The starting design is a nanobody, a single antibody domain, and it sits on its target mainly through its second and third binding loops (CDR2 and CDR3), with help from one residue of the first loop (CDR1) and one from the framework. The target is the p2-like prophage tail protein X from Pseudomonadota, possibly only one domain of it. Every structure and every outcome described here is computed, not measured, and no experiment has yet checked any of them. Residues are numbered sequentially along each chain as shown.

Target: MRTYTTQDGDVLDALCYAEYGAEHGTTEAVLAVNPILAQHPAVLPAGVVILLPDLQSSSPVKTQVQLWD

Starting nanobody: QVQLVESGGGLVQAGGSLTLSCVASGRTSDNYIYGWFRQAPGKEREFVAAIYLGDDDTNYADSVKGRFTISRDDAKNTVYLQMNSLKPEETAVYYCAATEAGGILEPRGEDNYWGQGTQVTVSS

In silico complex, binder last:
Amino acid sequence: MRTYTTQDGDVLDALCYAEYGAEHGTTEAVLAVNPILAQHPAVLPAGVVILLPDLQSSSPVKTQVQLWD
Amino acid sequence: QVQLVESGGGLVQAGGSLTLSCVASGRTSDNYIYGWFRQAPGKEREFVAAIYLGDDDTNYADSVKGRFTISRDDAKNTVYLQMNSLKPEETAVYYCAATEAGGILEPRGEDNYWGQGTQVTVSS
Repeated sequence: MRTYTTQDGDVLDALCYAEYGAEHGTTEAVLAVNPILAQHPAVLPAGVVILLPDLQSSSPVKTQVQLWD
Repeated sequence: QVQLVESGGGLVQAGGSLTLSCVASGRTSDNYIYGWFRQAPGKEREFVAAIYLGDDDTNYADSVKGRFTISRDDAKNTVYLQMNSLKPEETAVYYCAATEAGGILEPRGEDNYWGQGTQVTVSS
């Protein structure tokens, strides 16, 4: 897991998008390792330390076009 | 319950170094996040550094990167903050904070464990 410290105005959904990309379920995965965040407003103040799980939920068919060109 | 005691604060000249210690007692494990926060007079408490004891992953405030190092000694249940190249504006009370993974650390989080703080004074 990786520690992350928020910046003022961070929003959980936007943070997940920035860290994991457009994958679905990333917000739920972060909430699973930081369940207290479900009780917090979506907008986070600066200086909050949370854990970010290693989500290798990207599609396994992620293209390796360079190998086959 | 976890109890935290900070030590190592004091007076140091600008450019000097200081090592803070945070000794944890009670119900501790590697499934904890520790952090250092600081509060200068008249200012809000701000994040300095954090470590997750499960895998020793660390994070630092931009203002201290490259000068401060957070570390741990599991045998002593102690988390350290090595502070190098100290600046007068880093004069503050430094607080150790902890939470079990699944919680979060907040600058004044009431659900976090807090030490009583240790004063660091950096003179010019």

The target offers three surfaces: a strand near its start (Arg2 to Thr5), a short helical stretch (Val33 to Leu37) and a greasy strand (Gly47 to Leu51). In CDR3, the nanobody's Ile104 nestles among the target's Ile36, Leu37, His40, Val48 and Ile50, while the neighboring Leu105 pairs backbone to backbone with Val49 and rests its side chain there too. Glu106 lies against Val48 and Pro107 against Gly47, and the backbone of Gly102 bonds to that of Val33. CDR2 handles the first strand: Asp57 contacts Arg2 and hydrogen-bonds to Thr3, Asn59 touches Thr3 and bonds to Thr5, and Asp55 bonds to the backbone of Met1. Tyr52 covers Met1 and Leu51, and Ala50 sits on Val49. Ile33 of CDR1 meets Leu51, and framework Phe47 covers Thr5, Gly47 and Val49.

The first variant is L105M, in CDR3. It comes out behind in the prediction, so the starting design remains the parent. Leu105 lies on the target's Val49 and pairs with its backbone; for Met105 the model gives no placement it trusts. Both side chains are greasy, so the likelier problem is the fit of methionine's longer, more flexible chain.

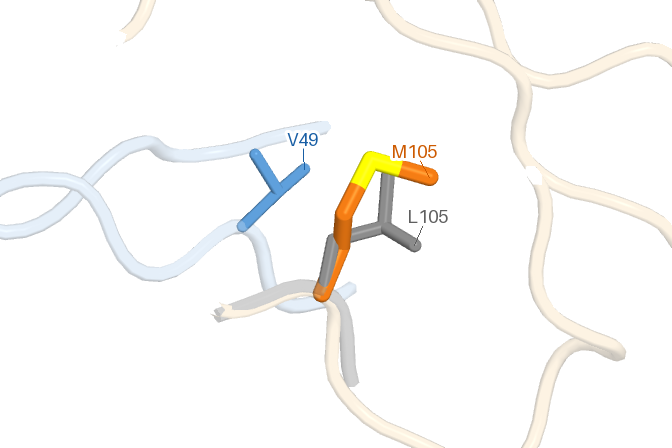
L105M, with the old side chain in gray, the new one in orange and the target's Val49 in blue. The close-ups each come from a single predicted structure, whose polar contacts are dashed; some don't hold up in repeat predictions, and the text doesn't count them.

Next comes I51S, in CDR2. This variant scores below the parent, which is kept. Ile51 only grazes the target's Thr3, and the position of Ser51 is not predicted with confidence. With so little contact to lose, the cost may lie inside the nanobody, where a small polar side chain replaces a large greasy one.

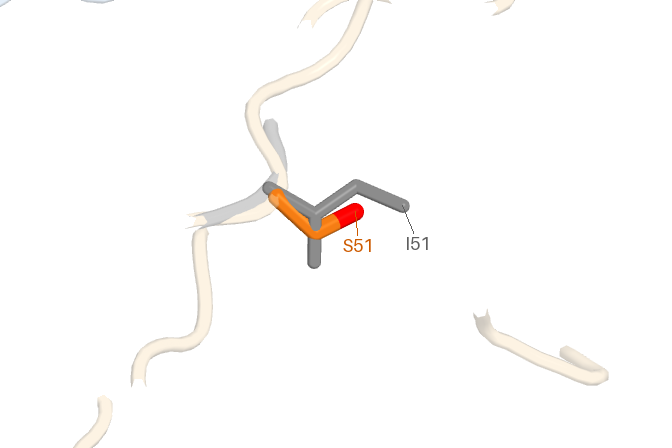
I51S, with the variant laid onto the parent's pose and no target residue close enough to draw.

D111Y falls near the end of CDR3. It is predicted to destabilize the complex by a wide margin, and the parent stands. Asp111 makes only slight contact with the target's Ile36, and the model cannot settle where Tyr111 goes. The replacement removes a negative charge and adds a bulky ring, but the contacts do not show which change matters.

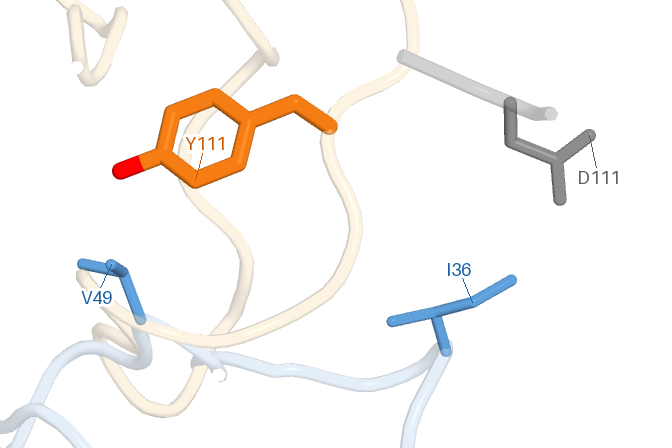
D111Y, with the variant laid onto the parent's pose beside the target's Ile36 and Val49.

The variant L105A returns to the CDR3 residue on Val49. It scores below the parent, so Leu105 stays. Alanine is greasy but much smaller, and the model finds no reliable pose for it. A likely reason is that too little side chain is left to cover the target's Val49.

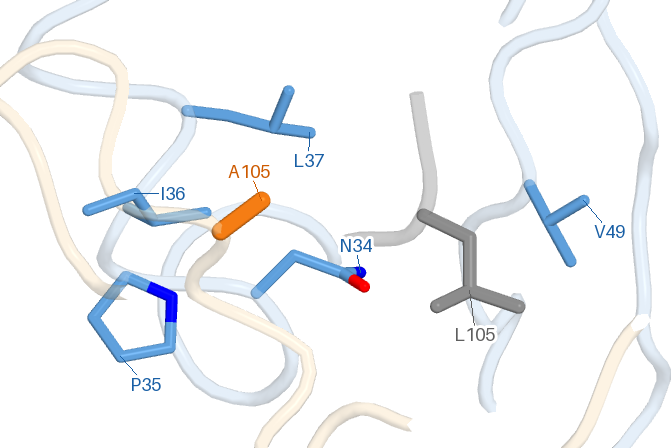
L105A, with the variant laid onto the parent's pose beside the target's Asn34, Pro35, Ile36, Leu37 and Val49.

T58N changes a CDR2 residue that sits between two of the strand-binding positions. It comes out ahead in the prediction and becomes the new parent. Residue 58 itself hardly meets the target's Thr3 before or after. The visible change is next door: the binder's Asn59 now hydrogen-bonds to Thr3, through both its backbone and its side chain. In exchange, the backbone bond between the binder's Gly102 and the target's Val33 disappears. Perhaps the polar asparagine favors a loop shape that serves its neighbor better.

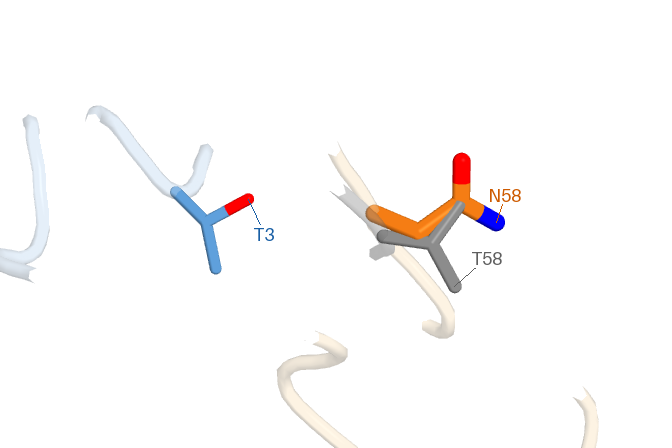
T58N, shown beside the target's Thr3.

D57E, in CDR2, tests the residue just before that one, now in the Asn58 background. The variant comes out behind, and the parent is unchanged. Asp57 contacts the target's Arg2 and hydrogen-bonds to the backbone and side chain of Thr3. Glu57 keeps the negative charge and still lies against Arg2, now touching Met1 as well, but both of its bonds to Thr3 are gone. The binder's Asn59 also loses its packing against Thr3 and its bond to that side chain. Charge alone is evidently not enough here; the extra length of glutamate probably spoils the fit.

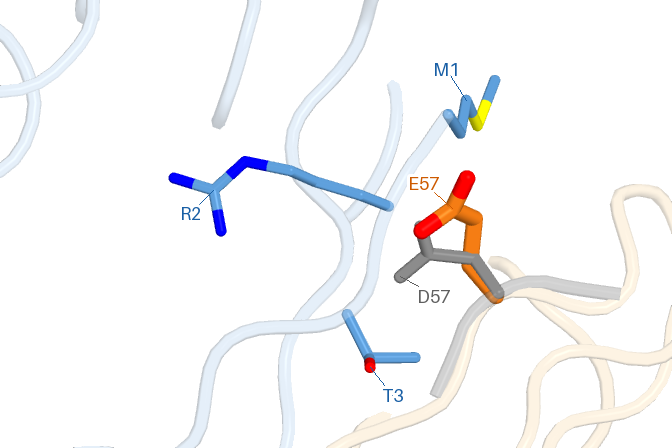
D57E, shown beside the target's Met1, Arg2 and Thr3.

In CDR1, Y32F takes the hydroxyl off a tyrosine. The prediction puts this variant level with the parent, and Tyr32 is retained. Neither side chain has a lasting contact with the target, so it is no surprise that losing one polar group there changes little.

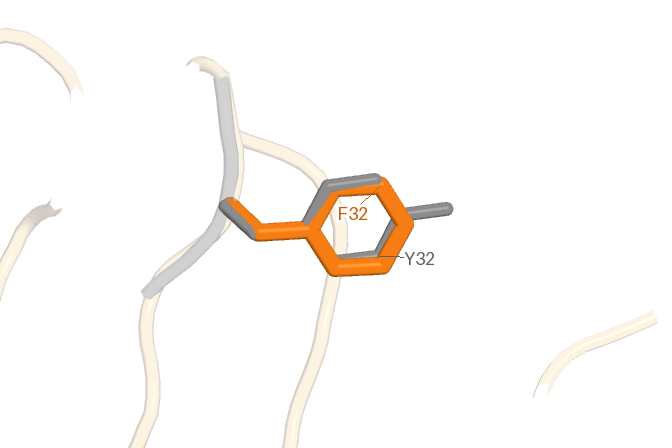
Y32F, with no target residue close enough to draw.

R108Y swaps a long, positively charged side chain for an aromatic one in CDR3. It is predicted to stabilize the complex, and it is carried forward as the new parent. The contacts do not explain why: residue 108 has no steady contact with the target in either form, and the one listed change is a loss, the bond from the binder's Asn59 to the backbone of Thr3. Any benefit must come indirectly.

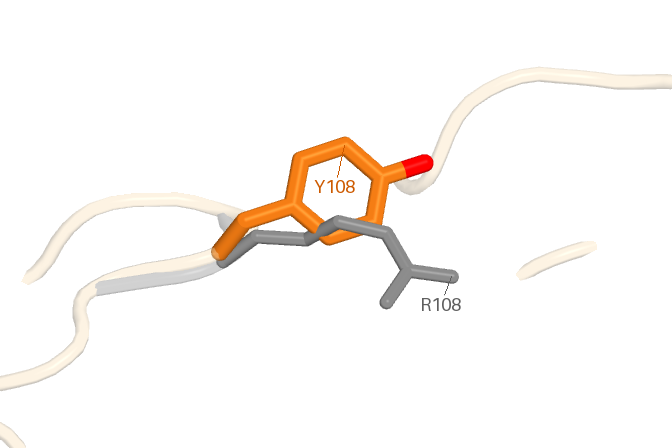
R108Y, with no target residue close enough to draw.

I104E places a charged side chain at the center of CDR3's greasy contact. The variant scores far below the parent, which stays in place. Ile104 is surrounded by the target's Ile36, Leu37, His40, Val48 and Ile50, and the model has no dependable pose for Glu104. Burying a negative charge among mostly greasy neighbors is costly, which probably accounts for the result.

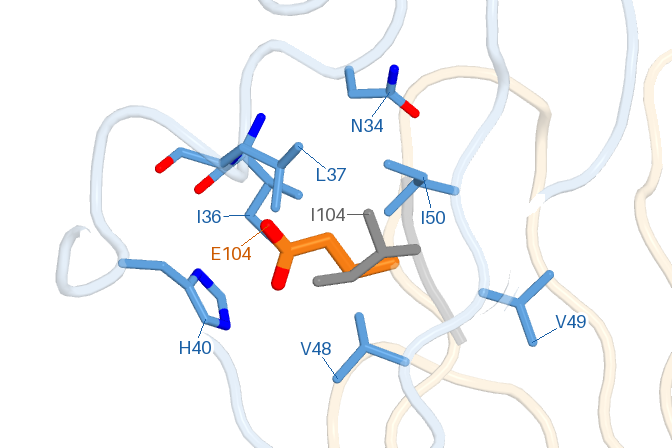
I104E, with the variant laid onto the parent's pose beside the target's Asn34, Ile36, Leu37, His40, Val48, Val49 and Ile50.

N58G revisits the CDR2 position that now carries asparagine. It comes out far behind, and Asn58 is kept. Asn58 has only a glancing contact with the target's Thr3, and Gly58 cannot be placed with confidence. Glycine has no side chain and makes a loop more flexible, so the loss may reflect a less settled CDR2 more than a lost contact.

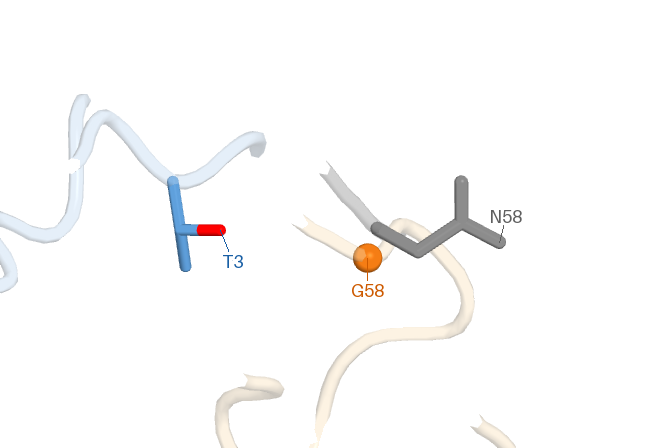
N58G, shown beside the target's Thr3.

With I104V, the greasy center of CDR3 is trimmed by one carbon. This variant scores about the same as the parent, and Ile104 remains. Val104 still lies against the target's Ile36, Leu37, Val48 and Ile50, giving up only His40. The site seems to accept a slightly smaller side chain as long as it stays greasy.

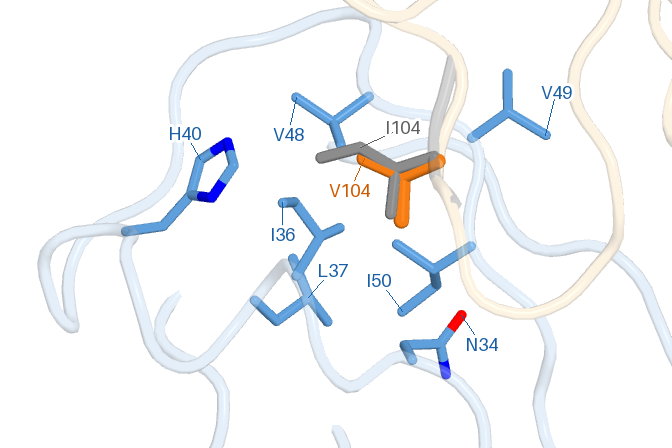
I104V, shown beside the target's Asn34, Ile36, Leu37, His40, Val48, Val49 and Ile50.

I104D puts the shorter of the two acidic residues at the same position. It is predicted to destabilize the complex strongly, leaving the parent as it was. As with glutamate, no trustworthy pose emerges for Asp104. The shared feature is the negative charge, which is again the probable cause in such greasy surroundings.

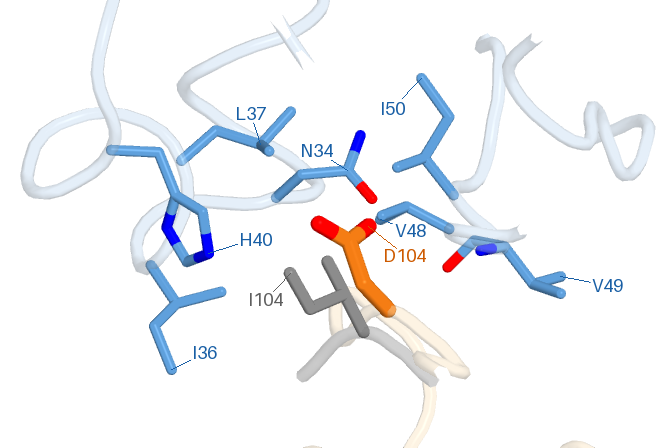
I104D, with the variant laid onto the parent's pose beside the target's Asn34, Ile36, Leu37, His40, Val48, Val49 and Ile50.

One residue earlier in CDR3, G103P replaces the most flexible amino acid with the most rigid. The variant comes out far behind, so Gly103 stays. Gly103 brushes the target's Asn34 and Ile36; Pro103 keeps only the light touch on Ile36. That is a small loss for so large a drop, and the stiffer backbone may be what upsets the loop.

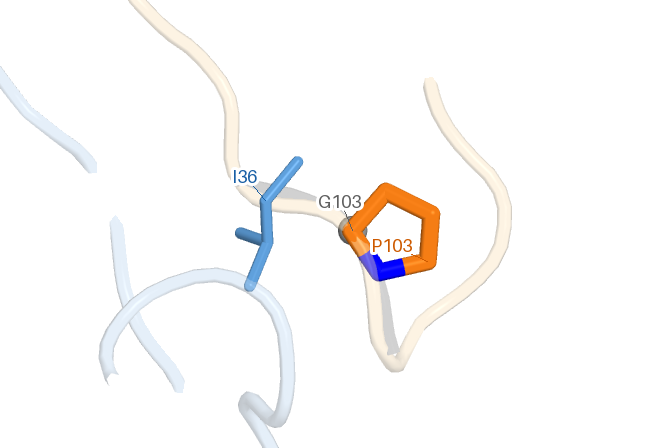
G103P, shown beside the target's Ile36.

G103V tries a branched, greasy side chain at that glycine. It scores below the parent, though not by as much as proline did, and is not adopted. The contact change is the same, with Asn34 lost and a slight touch on Ile36 kept. Valine has bulk where glycine has none, and the loop may have little room for it.

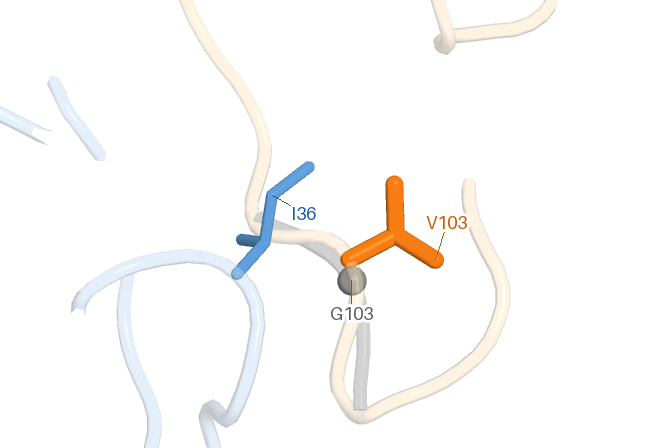
G103V, shown beside the target's Ile36.

G54R adds a long, positively charged side chain to CDR2. This variant comes out ahead in the prediction and becomes the parent. Neither Gly54 nor Arg54 has a steady contact with the target, and no contact elsewhere is listed as gained or lost. The gain is therefore unexplained.

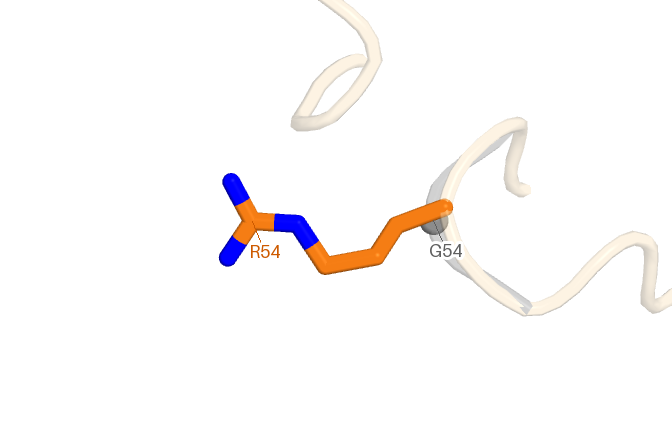
G54R, with no target residue close enough to draw.

L105Y brings a large aromatic ring to the CDR3 residue on Val49. It scores far below the parent, and Leu105 holds its place. No confident position is predicted for Tyr105. The ring is much bulkier than leucine and carries a polar hydroxyl, so it probably fits poorly where leucine rests on the target's Val49.

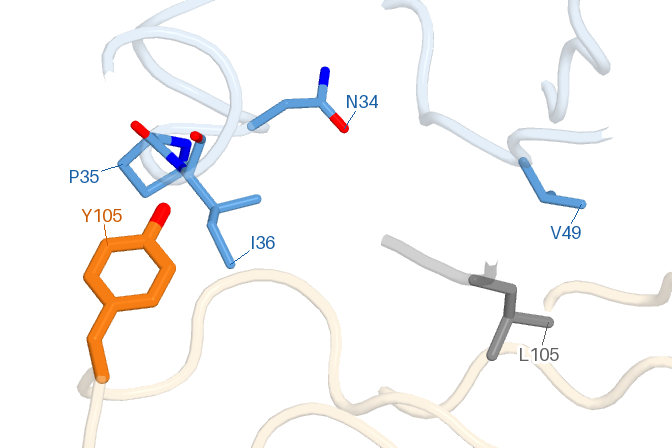
L105Y, with the variant laid onto the parent's pose beside the target's Asn34, Pro35, Ile36 and Val49.

I33F enlarges the one CDR1 residue that meets the target. The prediction has it destabilizing the complex by a large margin, and the parent is retained. Ile33 lies against the target's Leu51; Phe33 reaches both Leu51 and Val49. More greasy contact does not help here, perhaps because the larger ring forces its surroundings to shift.

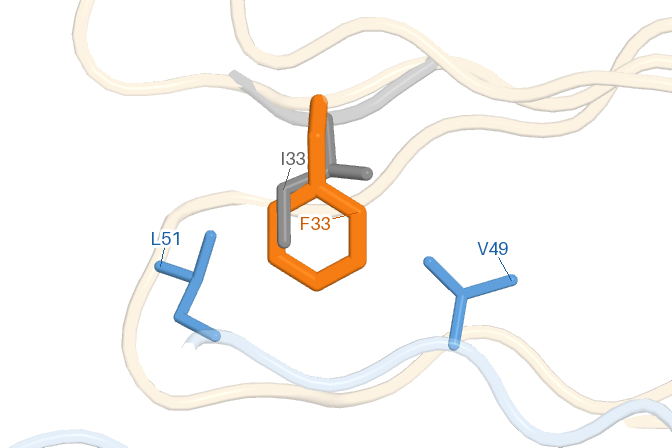
I33F, shown beside the target's Val49 and Leu51.

Y32F appears again, this time in a parent that also carries Asn58, Tyr108 and Arg54. The variant is once more on a par with its parent, which does not change. Residue 32 still has no steady contact with the target, so the hydroxyl appears as dispensable in this background as in the earlier one.

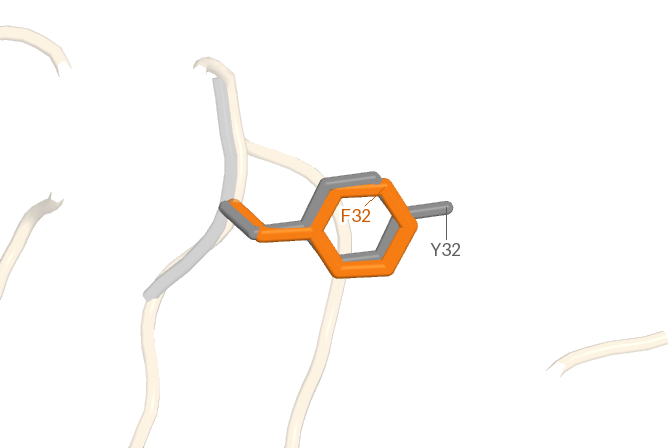
Y32F in the later parent, with no target residue close enough to draw.

T99I, at the start of CDR3, exchanges a polar side chain for a greasy one of similar shape. It scores level with the parent, and Thr99 stays. Neither residue has a steady contact with the target, which fits the lack of any real effect.

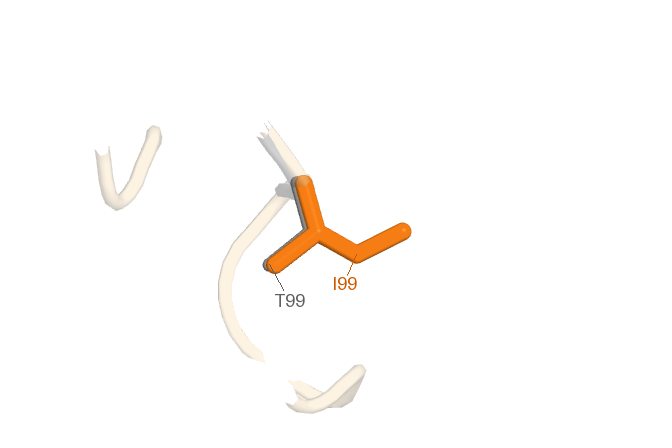
T99I, with no target residue close enough to draw.

The best design is therefore the parent that carries T58N, R108Y and G54R together. It comes out far ahead of the starting nanobody in the prediction, although the model is only moderately confident of its interface.

Final nanobody: QVQLVESGGGLVQAGGSLTLSCVASGRTSDNYIYGWFRQAPGKEREFVAAIYLRDDDNNYADSVKGRFTISRDDAKNTVYLQMNSLKPEETAVYYCAATEAGGILEPYGEDNYWGQGTQVTVSS

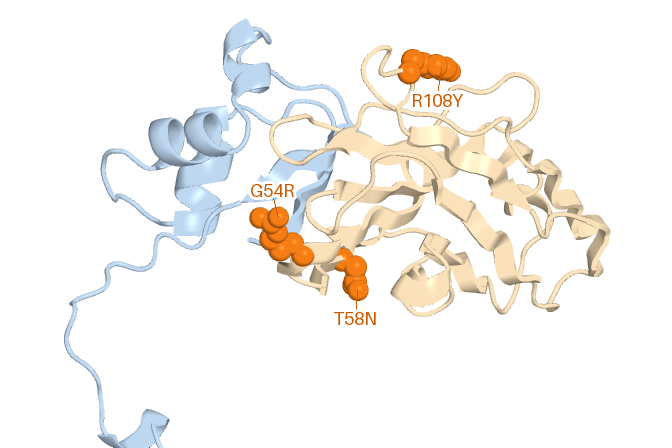
The whole final complex, with the target in pale blue, the nanobody in pale orange and the side chains that differ from the start as orange spheres.

What the predictions favor on this target is a greasy CDR3 tip beside a polar CDR2. Position 104 needs a medium-sized greasy side chain among Ile36, Leu37, Val48 and Ile50: isoleucine and valine score alike, while both acids fall far behind. Position 105, on Val49, favors leucine over everything tried, with methionine and alanine behind it and tyrosine much further back. Position 103 is best left as glycine, since proline and valine both cost. In CDR1, isoleucine at 33 suits Leu51 better than phenylalanine does, even though phenylalanine touches more.

Along the target's first strand, the predictions favor aspartate at 57, whose bonds to Thr3 are lost with the longer glutamate. Asparagine at 58 outscores both threonine and glycine, and may work by helping Asn59 reach Thr3. The binder's Phe47, Ala50, Tyr52, Asp55, Asn59, Glu106 and Pro107 also line the interface, but none was varied, so their importance is presumed from their contacts.

Contact is not the whole story. Tyr108 and Arg54 each improved the prediction without steadily touching the target, while changes at Ile51 and Asp111, which barely meet it, were costly. The things to avoid are charge at 104, a side chain at 103, and extra bulk at 33 or 105. Positions 32 and 99 tolerated the single replacement tried at each, so they look like freer places to make changes.